# Side-chain swaps in a minibinder against a DUF1801 protein

The target is a DUF1801 domain-containing protein from Boseongicola sp.

Target sequence: MVKYTAETPQAYLSELDEDWRKERLLAIRAIIQDTVPELSEGIAYGMLGFERDGSVFCHLNAQRAFVGLYLGDVARLDPDGELTSDLNVGKGCIRVRKSDDLDVLRTLIELKADLPDDTGGC

Starting binder: NKSSMSEKEEDEFIDSVIEVIMAFPLPPRIDRIADRFIRGGSVDALSQKEFEELAAFIRAKLGELQQ

The predicted pose of the binder on its target:
Amino acid sequence: MVKYTAETPQAYLSELDEDWRKERLLAIRAIIQDTVPELSEGIAYGMLGFERDGSVFCHLNAQRAFVGLYLGDVARLDPDGELTSDLNVGKGCIRVRKSDDLDVLRTLIELKADLPDDTGGC
Amino acid sequence: NKSSMSEKEEDEFIDSVIEVIMAFPLPPRIDRIADRFIRGGSVDALSQKEFEELAAFIRAKLGELQQ
Repeated sequence: MVKYTAETPQAYLSELDEDWRKERLLAIRAIIQDTVPELSEGIAYGMLGFERDGSVFCHLNAQRAFVGLYLGDVARLDPDGELTSDLNVGKGCIRVRKSDDLDVLRTLIELKADLPDDTGGC
Repeated sequence: NKSSMSEKEEDEFIDSVIEVIMAFPLPPRIDRIADRFIRGGSVDALSQKEFEELAAFIRAKLGELQQ
């Protein structure tokens, strides 16, 4: 695990190790910001957090072995598992590895952006 | 137990904590423990009591997510 003391996104990015995880995190961050430009970026629980109208949209964090993109219930976004068939997926996260294809993440982020901001699923 | 966790087990636990914070509001004490845990990047950031409180809460909430 990686220890973070950051209180701002800029500080978070400067704390990252200079390796493939930082590269992947920056690419995913750019995808999030390009796809849903209205999101407000901040820090929550020492991770990057992206919010819309006071609701959490996702978290993004460099972990020891992967970059975690936490979108909430992934099965709601990809019920057949076809979009994420080649990714390491948990219920609420995608564990992005060094060689994973990032194009699917844009599709998932677009799908989530079209959902209501209510985390209770309505 | 806190002291017996492998690095892989810690990574899976932090993912579980993050999954729960995305799905449920946390009671204030659990929220502070989760914040310290995720920021610290290790169970070593928590006392054994804090770890047990967090783990019990997370286990219960993960059970709810699977329903």

All structures and outcomes here are model predictions, and none comes from an experiment.

## Trial 1

What does p.Glu7Ala do in the binder's first helix?

Prediction: It ranks about level with the start, which remains the running best. Glu7 rests against target Arg64 and makes a backbone hydrogen bond to it, whereas alanine only grazes it. This contact appears dispensable.

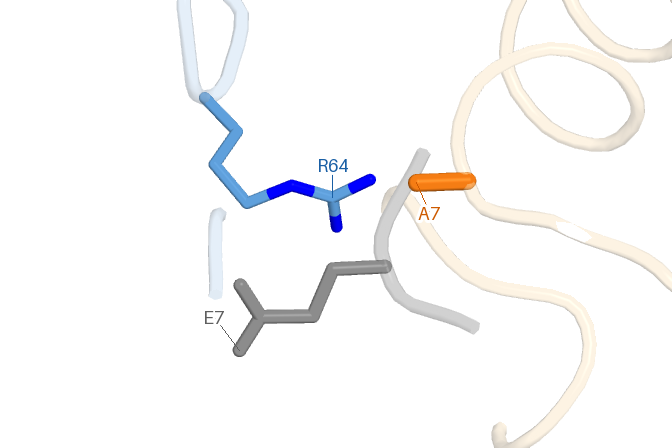
Binder p.Glu7Ala beside target Arg64, with the old side chain gray, the new one orange and the target blue. The close-ups each come from a single predicted structure, whose polar contacts are dashed; a bond that most other predictions lack is treated as absent in the text.

## Trial 2

How does the charge reversal p.Glu19Arg fare in the first helix?

Prediction: The swap is predicted to be harmless but is not kept. Contact shifts from target Lys91 to Gly92, and neither side chain forms a salt bridge, suggesting that charge matters little here.

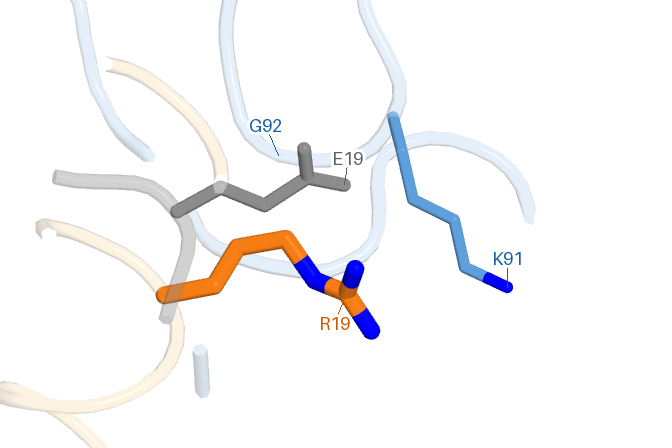
Binder p.Glu19Arg with target Lys91 and Gly92.

## Trial 3

What follows from p.Gly40Ala in the second helix?

Prediction: The design ranks higher and becomes the running best. Glycine brushes target Lys3, and alanine brushes Met1 and Val2 as well. Such light contact explains little, so alanine's greater preference for a helix may be the reason.

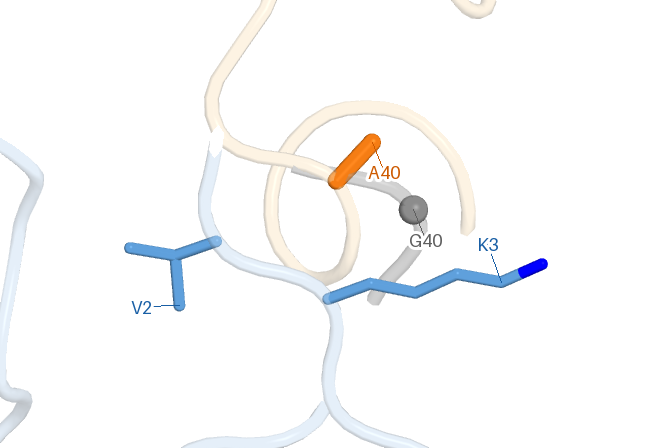
Binder p.Gly40Ala with target Val2 and Lys3.

## Trial 4

How does p.Gly41Leu affect the loop after the second helix?

Prediction: The calculation favors it, and it is carried forward. Glycine only skims target Val2 and Arg64, while leucine settles against Gln63. Binder Arg39 gains contact with target Tyr4, though binder Met22 loses Leu71 and Gly72. Leucine probably covers surface that glycine leaves open.

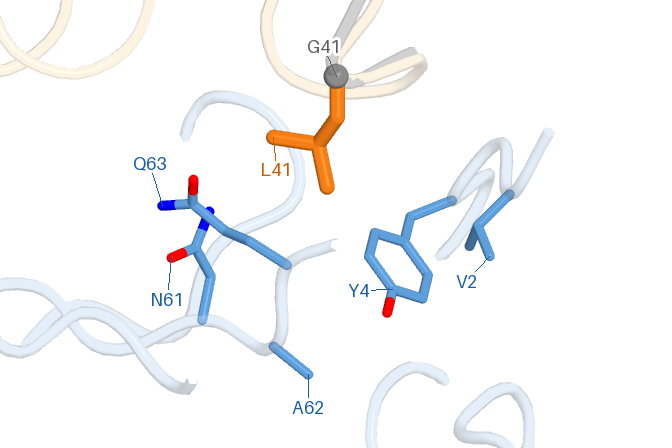
Binder p.Gly41Leu with target Val2, Tyr4 and Gln63.

## Trial 5

What does an aromatic ring do in the first helix, with p.Glu19Tyr?

Prediction: This is a predicted gain, and Tyr19 joins Ala40 and Leu41 in the running best. Tyrosine retains glutamate's contact with target Lys91 and adds Gly72 and Gly92. Glycines leave the backbone exposed, which plausibly suits a flat ring better than flexible glutamate or arginine.

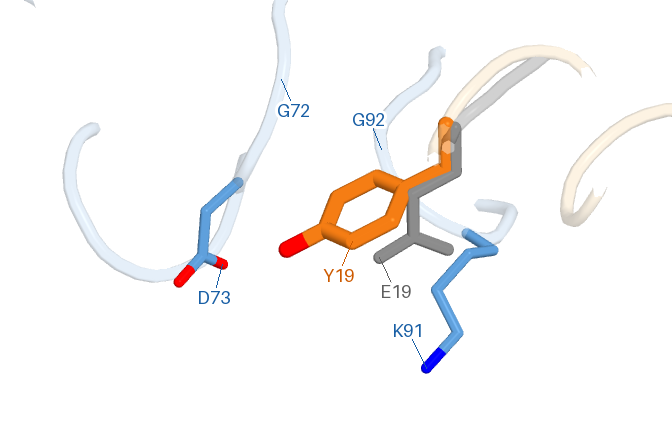
Binder p.Glu19Tyr with target Gly72, Lys91 and Gly92.

## Trial 6

What happens with p.Asp15Trp, midway along the first helix?

Prediction: It ranks far lower and is dropped. Asp15 hydrogen-bonds to target Tyr70 and forms a salt bridge with Arg95. The tryptophan variant cannot be placed reliably, so its contacts are unknown. Lost charge and added bulk are both possible causes.

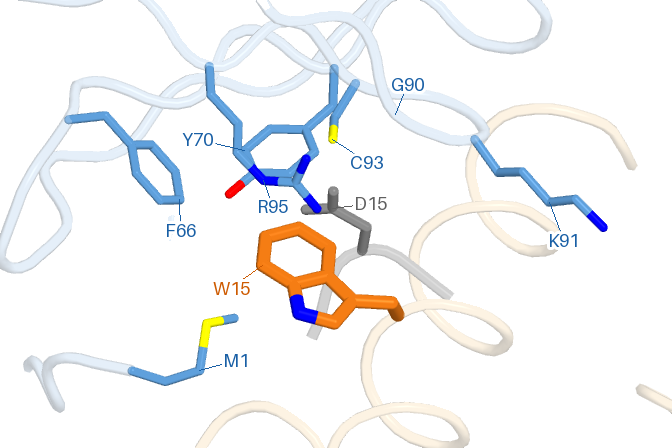
Binder p.Asp15Trp with target Tyr70, Cys93 and Arg95.

## Trial 7

How does p.Ile38Phe fare in the second helix?

Prediction: It is predicted to destabilize the complex greatly and is set aside. Isoleucine lies against target Tyr45 and Met47, but phenylalanine keeps only Tyr45. Despite new contacts elsewhere, binder Asp15 also loses its hydrogen bond to target Tyr70, suggesting that the larger ring shifts the binder's seating.

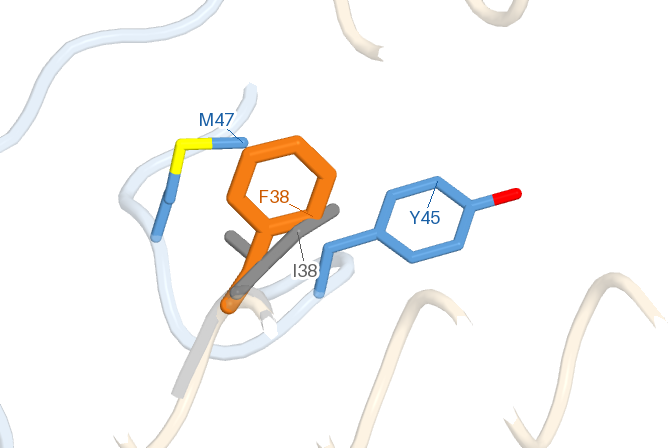
Binder p.Ile38Phe with target Tyr45 and Met47.

## Trial 8

What comes of p.Ile33Leu, also in the second helix?

Prediction: The ranking hardly moves, and Ile33 stays. Neither side chain touches the target consistently, which probably explains the tolerance. Neighboring binder Ala34 gains contact with target Tyr45 without evident benefit.

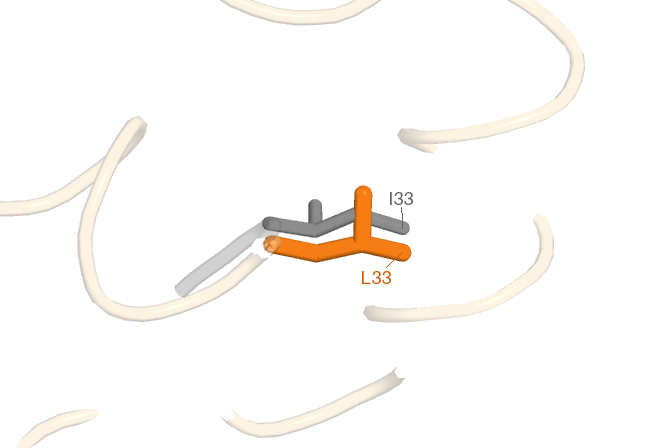
Binder p.Ile33Leu, with no target residue near enough to draw.

## Trial 9

What does a negative charge do in the loop, with p.Leu41Glu?

Prediction: The swap is disfavored, so Leu41 remains. Glutamate keeps contact with target Gln63 and adds hydrogen bonds and a salt bridge to Arg64. However, binder Asp15 loses target Tyr70, and binder Arg39 loses its bond to the target's Ala6 backbone. The local additions seem not to repay those losses.

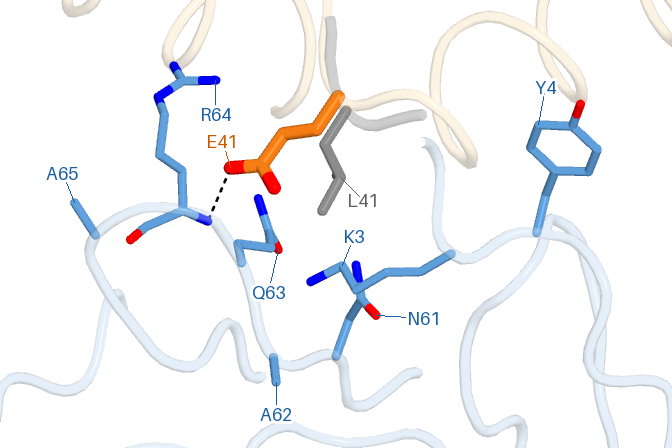
Binder p.Leu41Glu with target Gln63 and Arg64.

## Trial 10

How does p.Arg39Lys compare, near the end of the second helix?

Prediction: It is a predicted loss and is not kept. Arg39 hydrogen-bonds to the target backbone from Lys3 through Ala6 and forms a salt bridge with target Glu7. Lysine merely rests against Tyr45 and Gly46. Positive charge alone appears insufficient without arginine's broad, hydrogen-bonding guanidinium group.

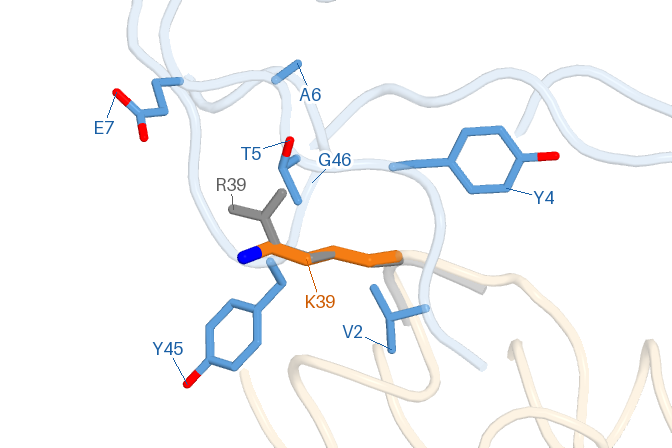
Binder p.Arg39Lys with target Tyr4, Thr5, Ala6, Glu7, Tyr45 and Gly46.

## Trial 11

What does a small polar residue do in the loop, with p.Leu41Ser?

Prediction: Serine ranks lower, and the running best stands. A hydrogen bond to target Gln63 replaces leucine's packing, while binder Asp15 no longer lies against target Tyr70. The bond may be worth less than leucine's nonpolar coverage.

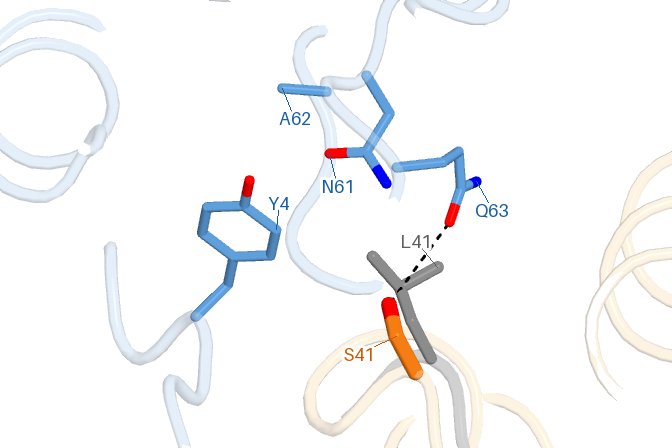
Binder p.Leu41Ser with target Asn61, Ala62 and Gln63.

## Trial 12

How does p.Leu41Tyr fare at the same loop position?

Prediction: The calculation strongly disfavors it, and leucine is retained. Tyrosine reaches target Met1 and Arg64 as well as Gln63. Yet binder Arg39 loses its packing with target Tyr4 and its bond to Ala6, and binder Asp15 loses its packing with target Tyr70. The ring may be too large to fit without disturbing them.

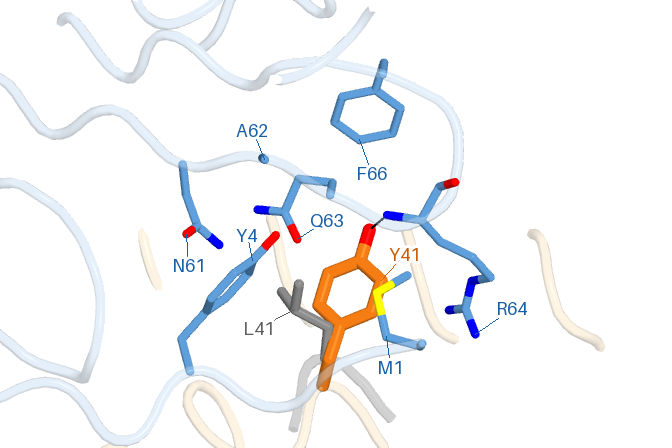
Binder p.Leu41Tyr with target Met1, Gln63 and Arg64.

## Trial 13

What does the shorter acid in p.Glu7Asp do to the first helix?

Prediction: The swap is neutral in the ranking and is not adopted. In the running best, binder Glu7 only grazes target Arg64, whereas aspartate forms a salt bridge with it. As with alanine, the position seems to matter little, perhaps because water competes for the charged groups.

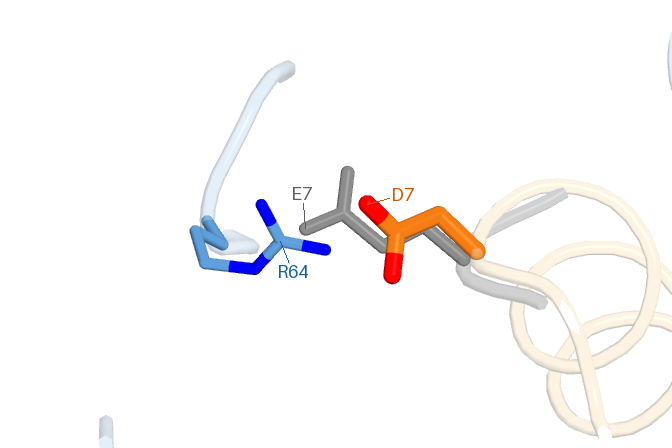
Binder p.Glu7Asp with target Arg64.

## Trial 14

What follows from p.Phe24Tyr in the loop after the first helix?

Prediction: It is predicted to be harmless, leaving the running best unchanged. Neither ring makes lasting contact with the target, so the added hydroxyl apparently has little to offer.

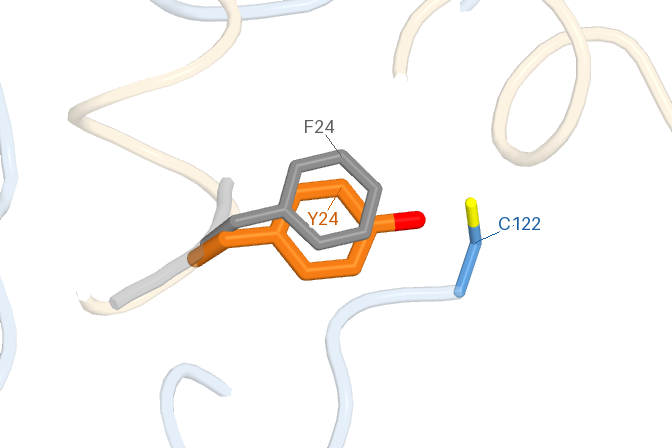
Binder p.Phe24Tyr with target Cys122.

## Trial 15

How does p.Asp31Trp fare early in the second helix?

Prediction: The design ranks lower, so Asp31 stays. Both residues touch and hydrogen-bond to target Tyr45, and binder Glu7 even gains a salt bridge with target Arg64. The contacts do not explain this loss.

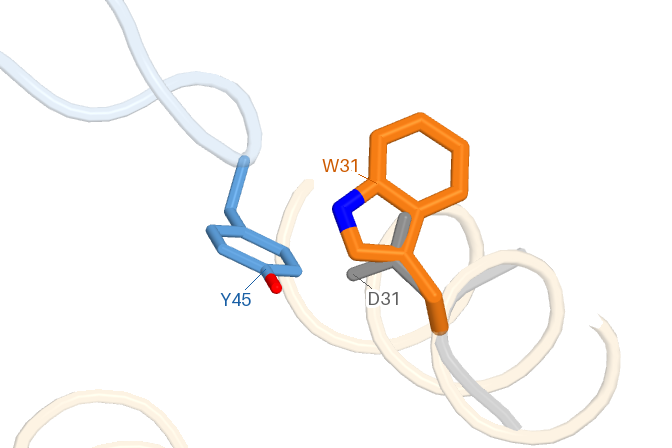
Binder p.Asp31Trp with target Tyr45.

## Trial 16

What does moving a methyl branch do in the first helix, with p.Ile18Leu?

Prediction: It brings a large predicted loss and is discarded. Both isomers contact target Met47 and Tyr70, but target His59 trades binder Met22 for binder Ile21. That rearrangement hints at a fit specific to isoleucine's shape, although it hardly accounts for the size of the loss.

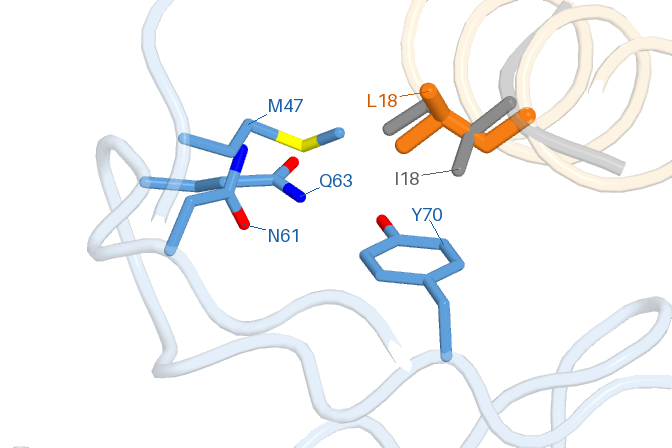
Binder p.Ile18Leu with target Met47 and Tyr70.

## Trial 17

What happens with p.Asp15Thr in the first helix?

Prediction: It is predicted to be very harmful, and Asp15 remains. Threonine touches target Cys93 and hydrogen-bonds to Arg95, but the salt bridge and the Tyr70 contacts disappear. Since small threonine and bulky tryptophan both rank far lower, the carboxylate is probably what matters.

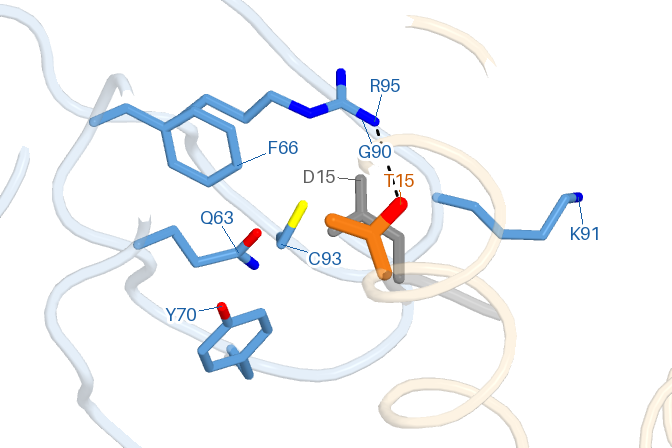
Binder p.Asp15Thr with target Tyr70, Cys93 and Arg95.

## Trial 18

How does p.Met22Val fare toward the end of the first helix?

Prediction: Valine is disfavored and is not carried forward. Methionine spans target Val56, His59 and Tyr70, while valine reaches only His59. Binder Leu26 gains contact with target Tyr45, but this apparently cannot replace methionine's long, flexible reach.

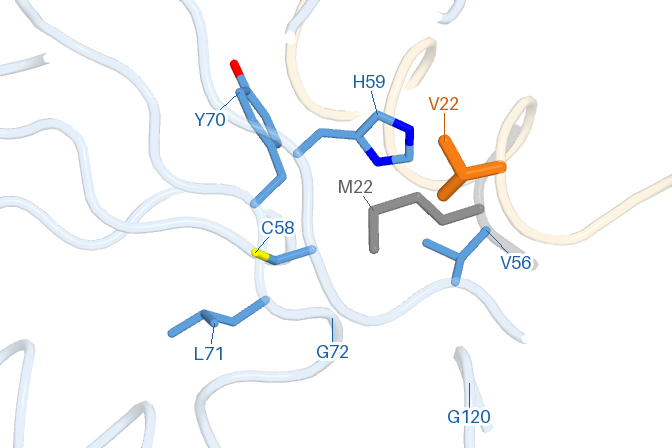
Binder p.Met22Val with target Val56, His59 and Tyr70.

## Trial 19

What does p.Asp35Ala do in the middle of the second helix?

Prediction: It ranks far lower and is dropped. Alanine still touches target Tyr45, as aspartate does, but binder Arg39 loses its hydrogen bonds and packing with target Tyr4. Asp35 lies one helical turn from Arg39 and may hold it in position.

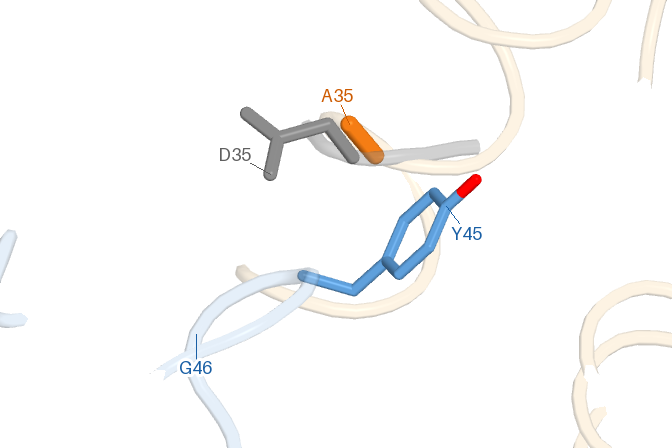
Binder p.Asp35Ala with target Tyr45 and Gly46.

## The final design

The overall best carries p.Glu19Tyr/p.Gly40Ala/p.Gly41Leu. It ranks far higher than the start, and its interface is predicted with confidence.

Final binder: NKSSMSEKEEDEFIDSVIYVIMAFPLPPRIDRIADRFIRALSVDALSQKEFEELAAFIRAKLGELQQ

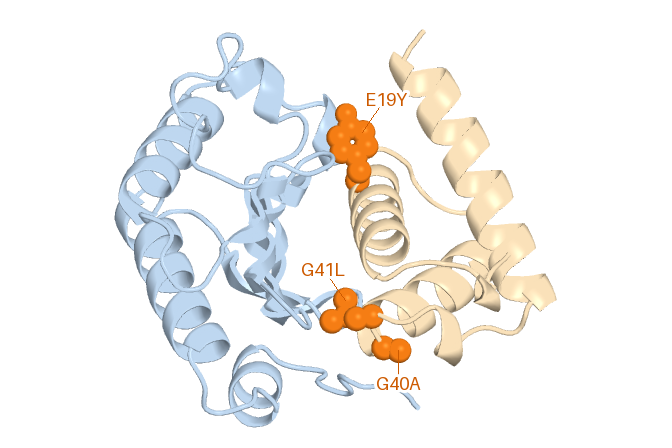
The final complex, with the target pale blue, the binder pale orange and side chains that differ from the start as orange spheres.

## What the predictions favor

The predictions favor a closely fitted nonpolar center: binder Ile18 against target Met47 and Tyr70, binder Ile38 against target Tyr45 and Met47, and the long binder Met22 across target Val56, His59 and Tyr70. Even other nonpolar residues rank lower at these positions.

Around this center, they favor specific polar groups. Binder position 15 calls for aspartate facing target Tyr70 and Arg95, and position 39 for arginine engaging the target's N-terminal backbone and Glu7. Binder Asp31 and Asp35, both beside target Tyr45, are best retained.

The predicted gains come from a flat ring at binder position 19 over target Gly72, Lys91 and Gly92, a helix-forming alanine at 40, and a medium-sized nonpolar leucine at 41 against target Gln63. Binder positions 7, 24 and 33 tolerate the swaps tried.

The calculation disfavors added bulk at binder positions 31 and 38, removing the acid at 15 or 35, and replacing Leu41 with glutamate, serine or tyrosine. New contacts do not guarantee a higher rank, especially when binder Asp15 or Arg39 loses its hold on the target.